The nanobody covered a surface of the very-short-patch-repair endonuclease from Bacteroidales made up of a helix near the C-terminus, a neighbouring strand, and the short helix and loop between them. Acidic side chains lay there beside aromatic and aliphatic ones.

Target sequence: MRNEDDKLMNRKDQKGNRKRLRRTATPSEKGLWKLLKELRPYGILFHRQHSIGKYIVDFYCPKIRLVIELDGQSHVGNEEYDIYREEYIKQVAGVRFLRYENKFVFEHPDCILADIKEIWNSCL

Starting nanobody: QLQLVESGGGLVQAGGSLRLSCTASGSANRMGWFRQGPGKEREFVAVIWVSVGKTYYVDSVKGRFTISRDNAKNTLYLQMNSLKSEDTAVYYCAAMNVIRQGGWYWGKGTRVTVSS

Here is the predicted structure of the unmutated complex.
């Protein structure tokens, strides 16, 4: 028997957060999204601001279980929180993480695409 | 488990050159160098993306350091020119295999001392 309060709260909170975050995306997040859309013809589909449990991740490709996050330094100075959050997300969804500095999106986009393509090809 | 063995460290006068080497026991998608100076945290120095050959450097070493790789020998190099006392550190070879799990594998490090 499902818990209606858990179901409603989780879905509403997750959906609302995704919409608001997309509308306020930083230049680096917009740039990375544009880059990730270039992968669609290869069948590589990402979702922005995806919910995994109680956390929201920047970008997620479900088919290869890949999370990509930009290091905006919002978690600097809280190493315990960052470790716990990442381990929770890995355990809940069995995902891989790639992290990039914000400026890396503009300086080295081909490196980001190469990393993703290597993971994608390993899953075929 | 990926193993990394560094060599080539030593004592050098300011303005001099050294070449560091790192042999890897397995495959990696990224390989790079980090360093830890006295009383400092480990910092990024240089990285190469193996598949595309692109390189990236911390600003303080641009134009002086060159990262390169010999694919046949699975060996990473760091050519360090115009060395400064600020470059004194333990240099760590690092590698990442994005296919298996994220995170860096580390060598034990090789010490570089630049005397003024």
């Amino acid at each position: 028997m499902r818990n209606e309060d858990d179901k409603l709260m989780n879905r509403k909170d997750q959906k609302g957060n995704r919409k608001r975050l997309r509308r306020t995306a930083t230049p680096s997040e917009k740039g990375l999204w544009k880059l990730l859309k270039e992968l669609r013809p290869y069948g590589i589909l990402f979702h922005r601001q995806h919910s995994i449990g109680k956390y929201i991740v920047d970008f997620y490709c479900p088919k290869i279980r890949l999370v990509i996050e930009l290091d905006g330094q919002s978690h600097v100075g809280n190493e315990e929180y960052d470790i716990y959050r990442e381990e929770y997300i890995k355990q809940v969804a069995g995902v891989r993480f790639l992290r990039y500095e914000n400026k890396f999106v503009f300086e080295h986009p081909d490196c980001i695409l190469a990393d993703i393509k290597e993971i994608w090809n390993s899953c075929l | 488990q990926l193993q990394l063995v560094e060599s080539g460290g030593g004592l050098v006068q300011a303005g001099g050159s050294l070449r560091l080497s790192c042999t890897a026991s397995g495959s990696a998608n990224r390989m790079g160098w980090f360093r830890q100076g006295p009383g400092k945290e480990r910092e990024f120095v240089a990285v190469i993306w193996v598949s595309v050959g692109k390189t990236y450097y911390v600003d303080s070493v641009k134009g002086r350091f060159t990262i390169s790789r010999d694919n046949a020998k699975n060996t990473l190099y760091l050519q360090m020119n115009s060395l400064k006392s600020e470059d004194t550190a333990v240099y760590y070879c690092a590698a990442m295999n994005v296919i298996r799990q994220g995170g860096w594998y580390w060598g034990k490090g090789t010490r570089v001392t630049v005397s003024s």

All structures and binding outcomes here were computed predictions, and none was measured. Residues are numbered sequentially along each chain, not by an antibody scheme. Each mutant was made from the best design so far, the baseline, and compared with it.

## Mutant 1: Tyr56Leu

Tyr56Leu, at the end of the binder's CDR2, was predicted to be neutral. Leucine lay against target Phe104 and His108 as tyrosine had, suggesting that this contact did not require an aromatic ring. Elsewhere, binder Asn29 lost its hydrogen bond to target Glu118, and binder Lys54 lost its packing and salt bridge with target Asp110. The baseline was unchanged.

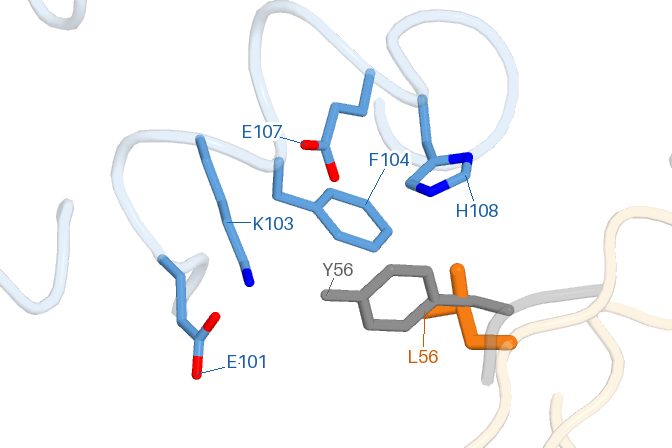
Tyr56Leu, with the old side chain in gray, the new one in orange, and target residues including Phe104 and His108 in blue. Throughout, dashed lines are the polar contacts of just the one model drawn; the discussion ignores those that don't recur across predictions.

## Mutant 2: Trp49Leu

Trp49Leu, in CDR2, was expected to reduce affinity greatly. The tryptophan had rested against target Phe104, Cys111 and Asp115 and formed a hydrogen bond to Asp115. Leucine is smaller and has no side-chain donor, which may explain why the mutant could not be placed reliably on the target.

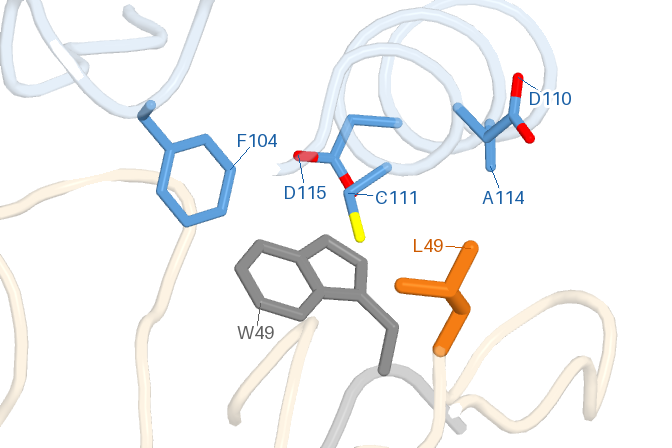
Trp49Leu beside target Phe104, Cys111 and Asp115.

## Mutant 3: Tyr56Lys

The predicted effect of Tyr56Lys was strongly negative. Tyrosine had covered target Phe104 and His108, whereas lysine yielded no dependable model of the complex. Since leucine had been tolerated, the likely difficulty was a flexible, charged side chain on a largely nonpolar patch.

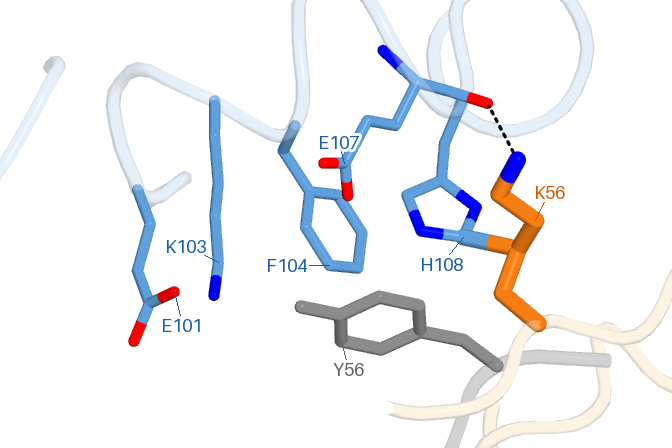
Tyr56Lys near target Lys103, Phe104 and His108.

## Mutant 4: Val52Ile

Val52Ile, in CDR2, was predicted to be beneficial. Valine had only grazed target Cys111 and Ala114, while isoleucine packed against both and against Asp110. One extra carbon apparently let the side chain reach the helix while keeping its nonpolar, branched character. This mutant became the baseline.

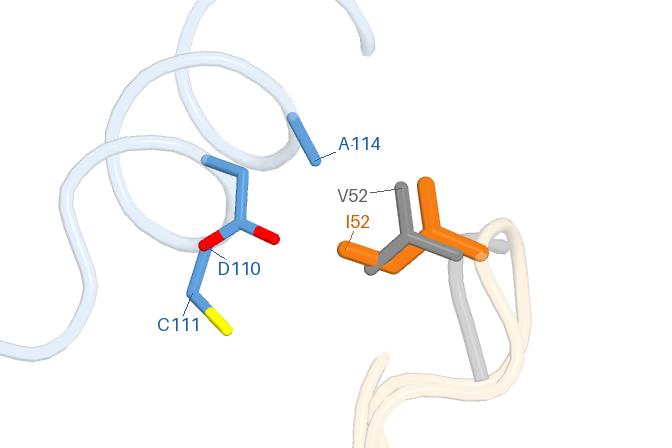
Val52Ile facing target Asp110, Cys111 and Ala114.

## Mutant 5: Tyr56Leu

With Ile52 in place, the Tyr56Leu mutant was predicted to bind better. In this baseline tyrosine packed only against target His108, and leucine engaged Phe104 as well, although binder Lys54 lost its packing on target Asp110. The same mutation had earlier been neutral, so its value seemed to depend on the surrounding interface. Leu56 was carried forward with Ile52.

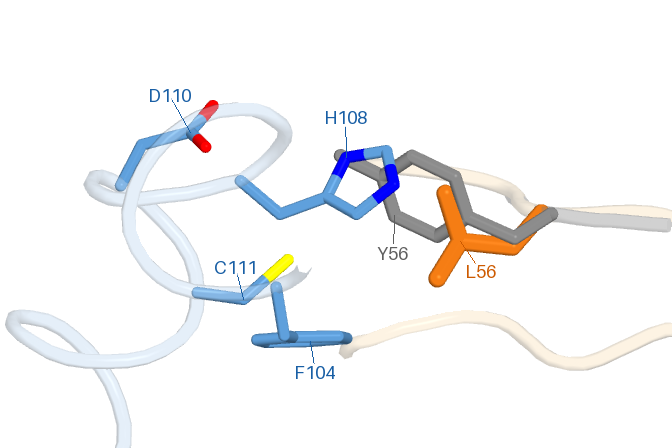
Tyr56Leu with target Phe104, His108, Asp110 and Cys111.

## Mutant 6: Trp49Ala

Trp49Ala was predicted to be highly deleterious. The indole had contacted target Phe104 and Cys111 and donated a hydrogen bond to Asp115. A methyl group could hardly fill either role, and no credible binding arrangement emerged.

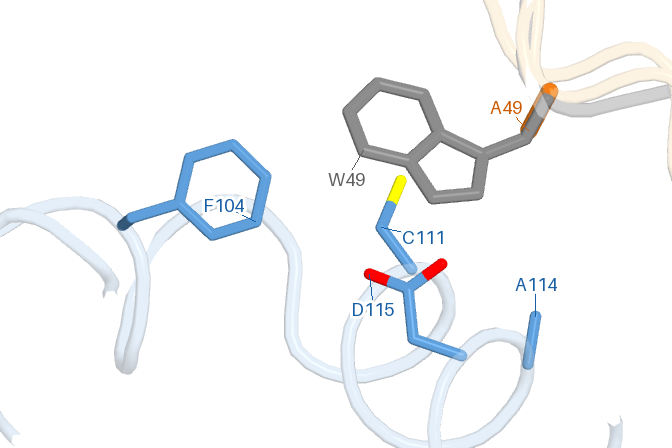
Trp49Ala laid onto the earlier design's pose, near target Phe104, Cys111 and Asp115.

## Mutant 7: Arg30Tyr

In CDR1, Arg30Tyr was expected to reduce affinity sharply. Arginine had formed a salt bridge with target Asp115; tyrosine instead hydrogen-bonded to that residue and packed against it and Phe104. The nanobody shifted, bringing its Phe44 onto target Glu101 and Phe104, and its Val47 onto Phe104. Meanwhile, binder Trp49 lost its hydrogen bond to Asp115, and binder Asn29 and Ile52 lost their packing on target Glu118 and Asp110, respectively. The new contacts apparently did not make up for the charge pair and the original fit.

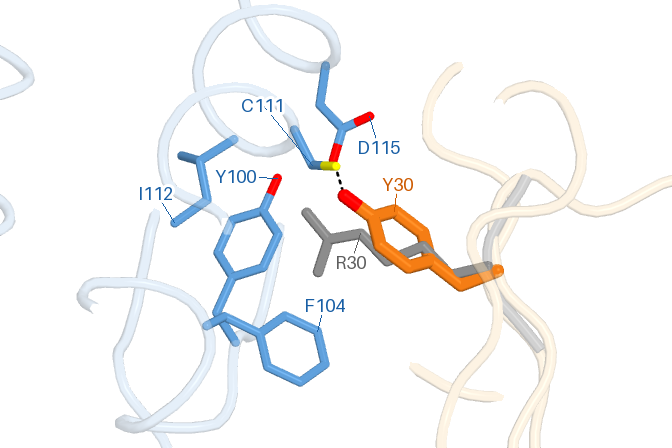
Arg30Tyr, with the old binder laid onto the new pose, near target Tyr100, Phe104 and Asp115.

## Mutant 8: Val98Lys

Val98Lys, in CDR3, had a large negative predicted effect. Valine had touched both Leu98 on the target's strand and Ile119 on its helix. With lysine, the binder's position was uncertain, plausibly because a charge is costly to bury between hydrocarbon side chains.

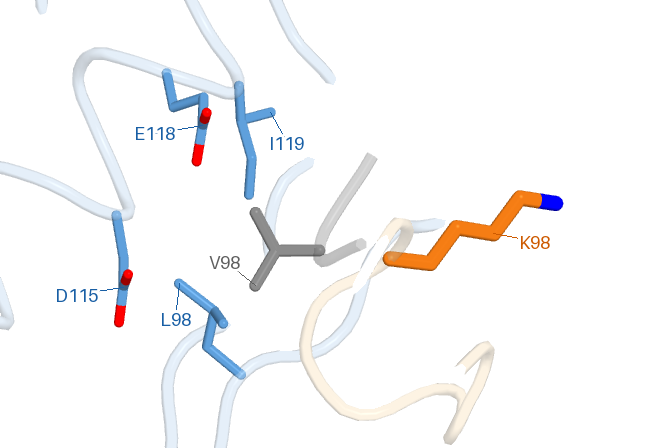
Val98Lys near target Leu98, Asp115, Glu118 and Ile119.

## Mutant 9: Trp49Gln

The Trp49Gln mutant was predicted to bind far worse. Glutamine could in principle replace the hydrogen bond to target Asp115, but it lacks the broad face that tryptophan presented to Phe104 and Cys111. No reliable complex was obtained, suggesting that a donor alone was insufficient.

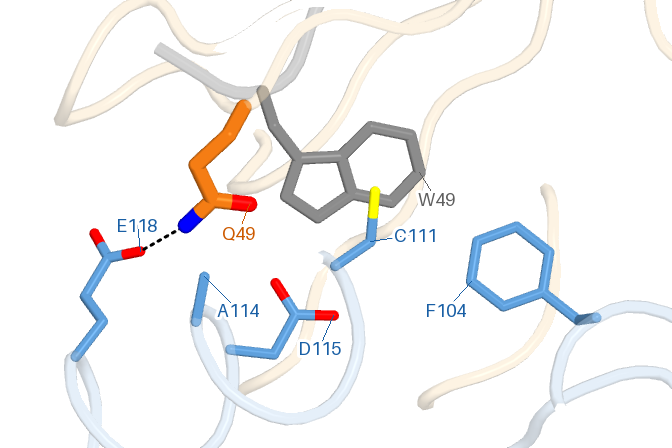
Trp49Gln among target Phe104, Cys111, Asp115 and Glu118.

## Mutant 10: Trp49His

Trp49His was predicted to be severely deleterious. Histidine offers both an aromatic ring and a donor, yet it too left the binding mode unresolved. Its single ring was probably too small to span target Phe104 and Cys111 while reaching Asp115, as the indole had.

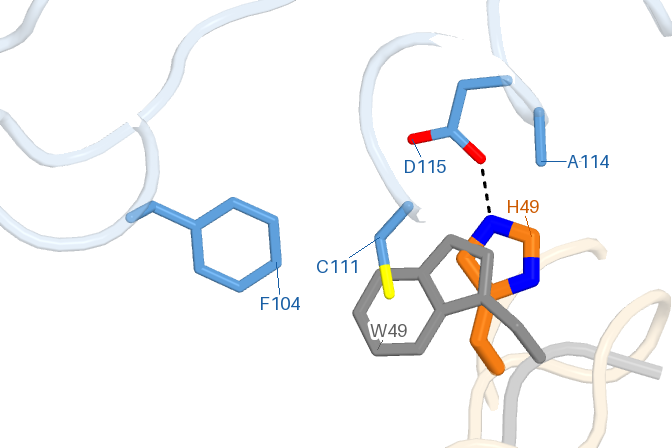
Trp49His beside target Phe104, Cys111, Ala114 and Asp115.

## Mutant 11: Ser51Thr

Ser51Thr, in CDR2, was expected to reduce affinity. In the baseline, serine made only marginal contact with target Ala114 and Glu118, whereas threonine formed a hydrogen bond to Glu118. The contacts did not explain the outcome, and serine was retained.

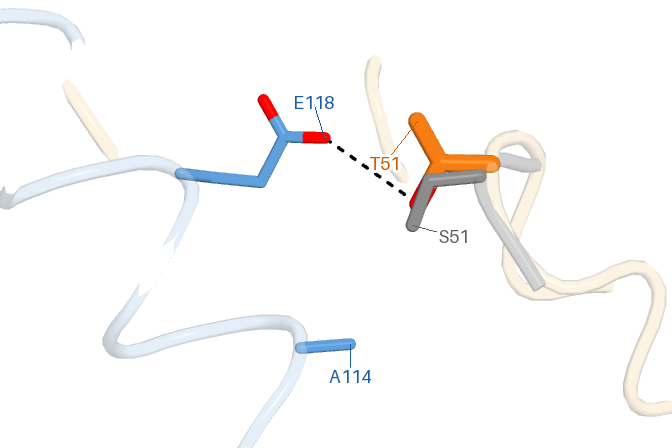
Ser51Thr opposite target Ala114 and Glu118.

## Mutant 12: Asn29Ser

Asn29Ser, in CDR1, was expected to enhance affinity. In the baseline, asparagine hydrogen-bonded to target Asp115 and leaned on Glu118; serine instead made a hydrogen bond to Glu118. The shorter side chain may have fitted this acidic stretch more comfortably, leaving Asp115 to binder Arg30 and Trp49. Ser29 joined Ile52 and Leu56 in the baseline.

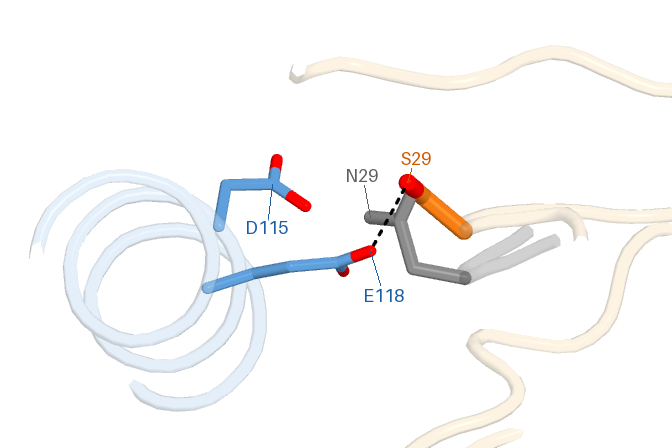
Asn29Ser with target Asp115 and Glu118.

## Mutant 13: Arg30Met

For Arg30Met, the predicted effect was strongly negative. Methionine, long but uncharged, gave up the salt bridge to target Asp115 and settled against target Tyr100. The nanobody shifted, its Phe44 and Val47 gaining the same contacts as with Arg30Tyr. Binder Ser29 lost its hydrogen bond to target Glu118, and binder Trp49 lost its hydrogen bond to the target's Cys111 backbone and its packing on Asp115. Both replacements thus suggested that the salt bridge helped set the binder's orientation.

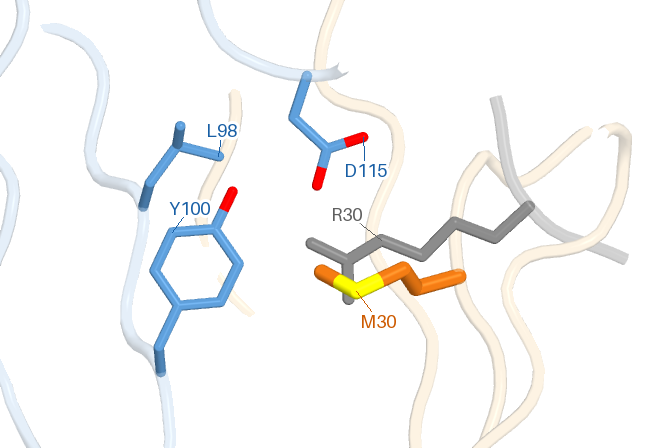
Arg30Met near target Leu98, Tyr100 and Asp115.

## Mutant 14: Ile52Lys

The Ile52Lys mutant was predicted to bind much worse. Isoleucine had fitted against target Asp110, Cys111 and Ala114, and with lysine no trustworthy placement was found. Despite the nearby aspartate, this site seemed to call for compact nonpolar packing more than a complementary charge.

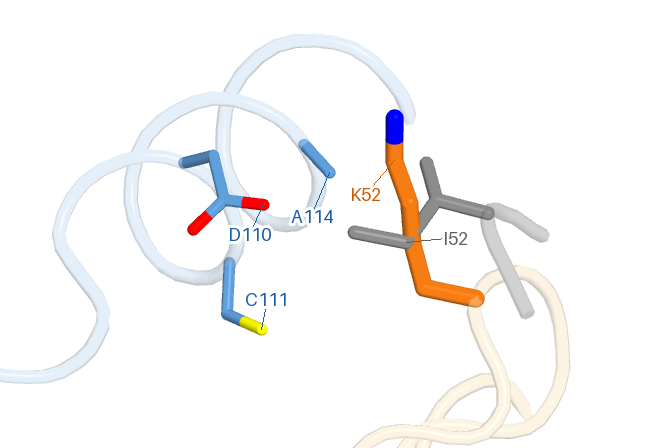
Ile52Lys beside target Asp110, Cys111 and Ala114.

## Mutant 15: Leu56Gly

Leu56Gly was predicted to be very deleterious. Leucine had covered target Phe104 and His108, while glycine kept no consistent contact. Binder Trp49 also lost its hydrogen bond to the target's Cys111 backbone and its packing on Asp115, and the backbone of binder Ile99 lost its hydrogen bond to target Arg96. Nonpolar bulk here therefore appeared to steady distant parts of the interface.

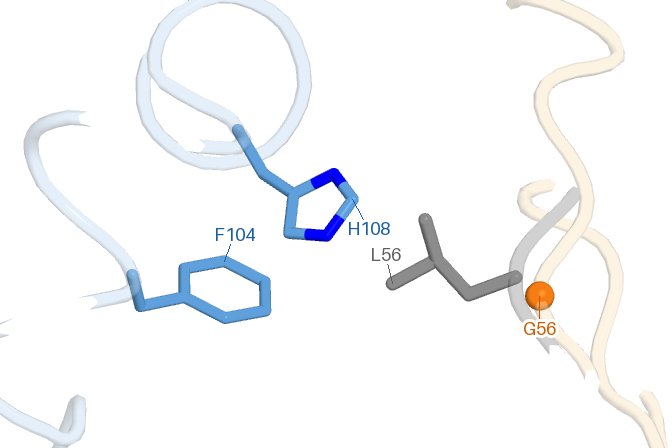
Leu56Gly opposite target Phe104 and His108.

## Mutant 16: Val98Glu

A large reduction in affinity was expected from Val98Glu. Valine had nestled against target Leu98, Glu118 and Ile119, whereas glutamate gave no convincing complex. Repulsion from Glu118 may have contributed, but lysine had fared similarly, so the simpler inference was that this site tolerated neither charge.

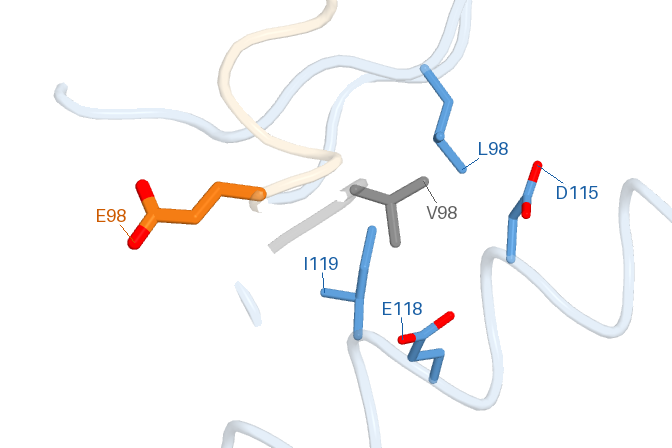
Val98Glu among target Leu98, Asp115, Glu118 and Ile119.

## The final design and the target's preferences

The best design combined Asn29Ser, Val52Ile and Tyr56Leu. It was predicted to bind far better than the starting nanobody, and its interface was modelled with confidence.

Final nanobody: QLQLVESGGGLVQAGGSLRLSCTASGSASRMGWFRQGPGKEREFVAVIWVSIGKTLYVDSVKGRFTISRDNAKNTLYLQMNSLKSEDTAVYYCAAMNVIRQGGWYWGKGTRVTVSS

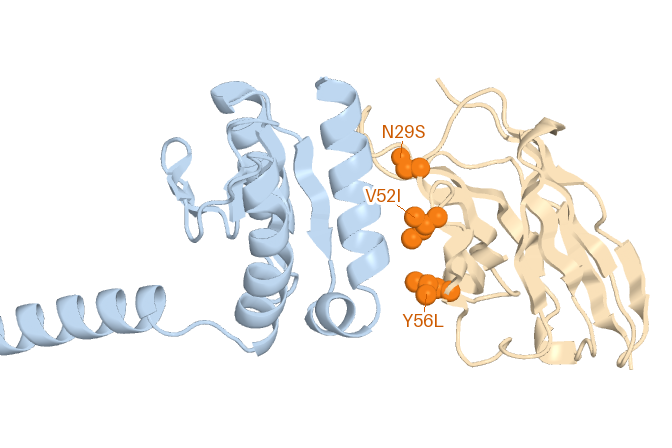
The whole final complex, with the target in pale blue, the binder in pale orange, and side chains that differ from the start as orange spheres.

The predictions favored a binder that engaged target Asp115 through both a salt bridge from Arg30 and a hydrogen bond from Trp49, whose large ring also covered target Phe104 and Cys111. Around this pair they favored aliphatic side chains: Ile52 against target Asp110, Cys111 and Ala114, Leu56 against target Phe104 and His108, and Val98 against target Leu98 and Ile119. Near target Glu118, serine was preferred to asparagine at binder position 29 and to threonine at position 51.

The final model also paired binder Lys54 with target Asp110, placed binder Ile99 against target Arg96, Glu118 and Ser122, and set binder Gln101 along target Arg96 and Phe97, although no mutation tested these positions. The changes to avoid, by these predictions, were shrinking Trp49, removing the charge of Arg30, stripping the side chain from position 56, and introducing charge at the nonpolar contacts made by positions 52, 56 and 98.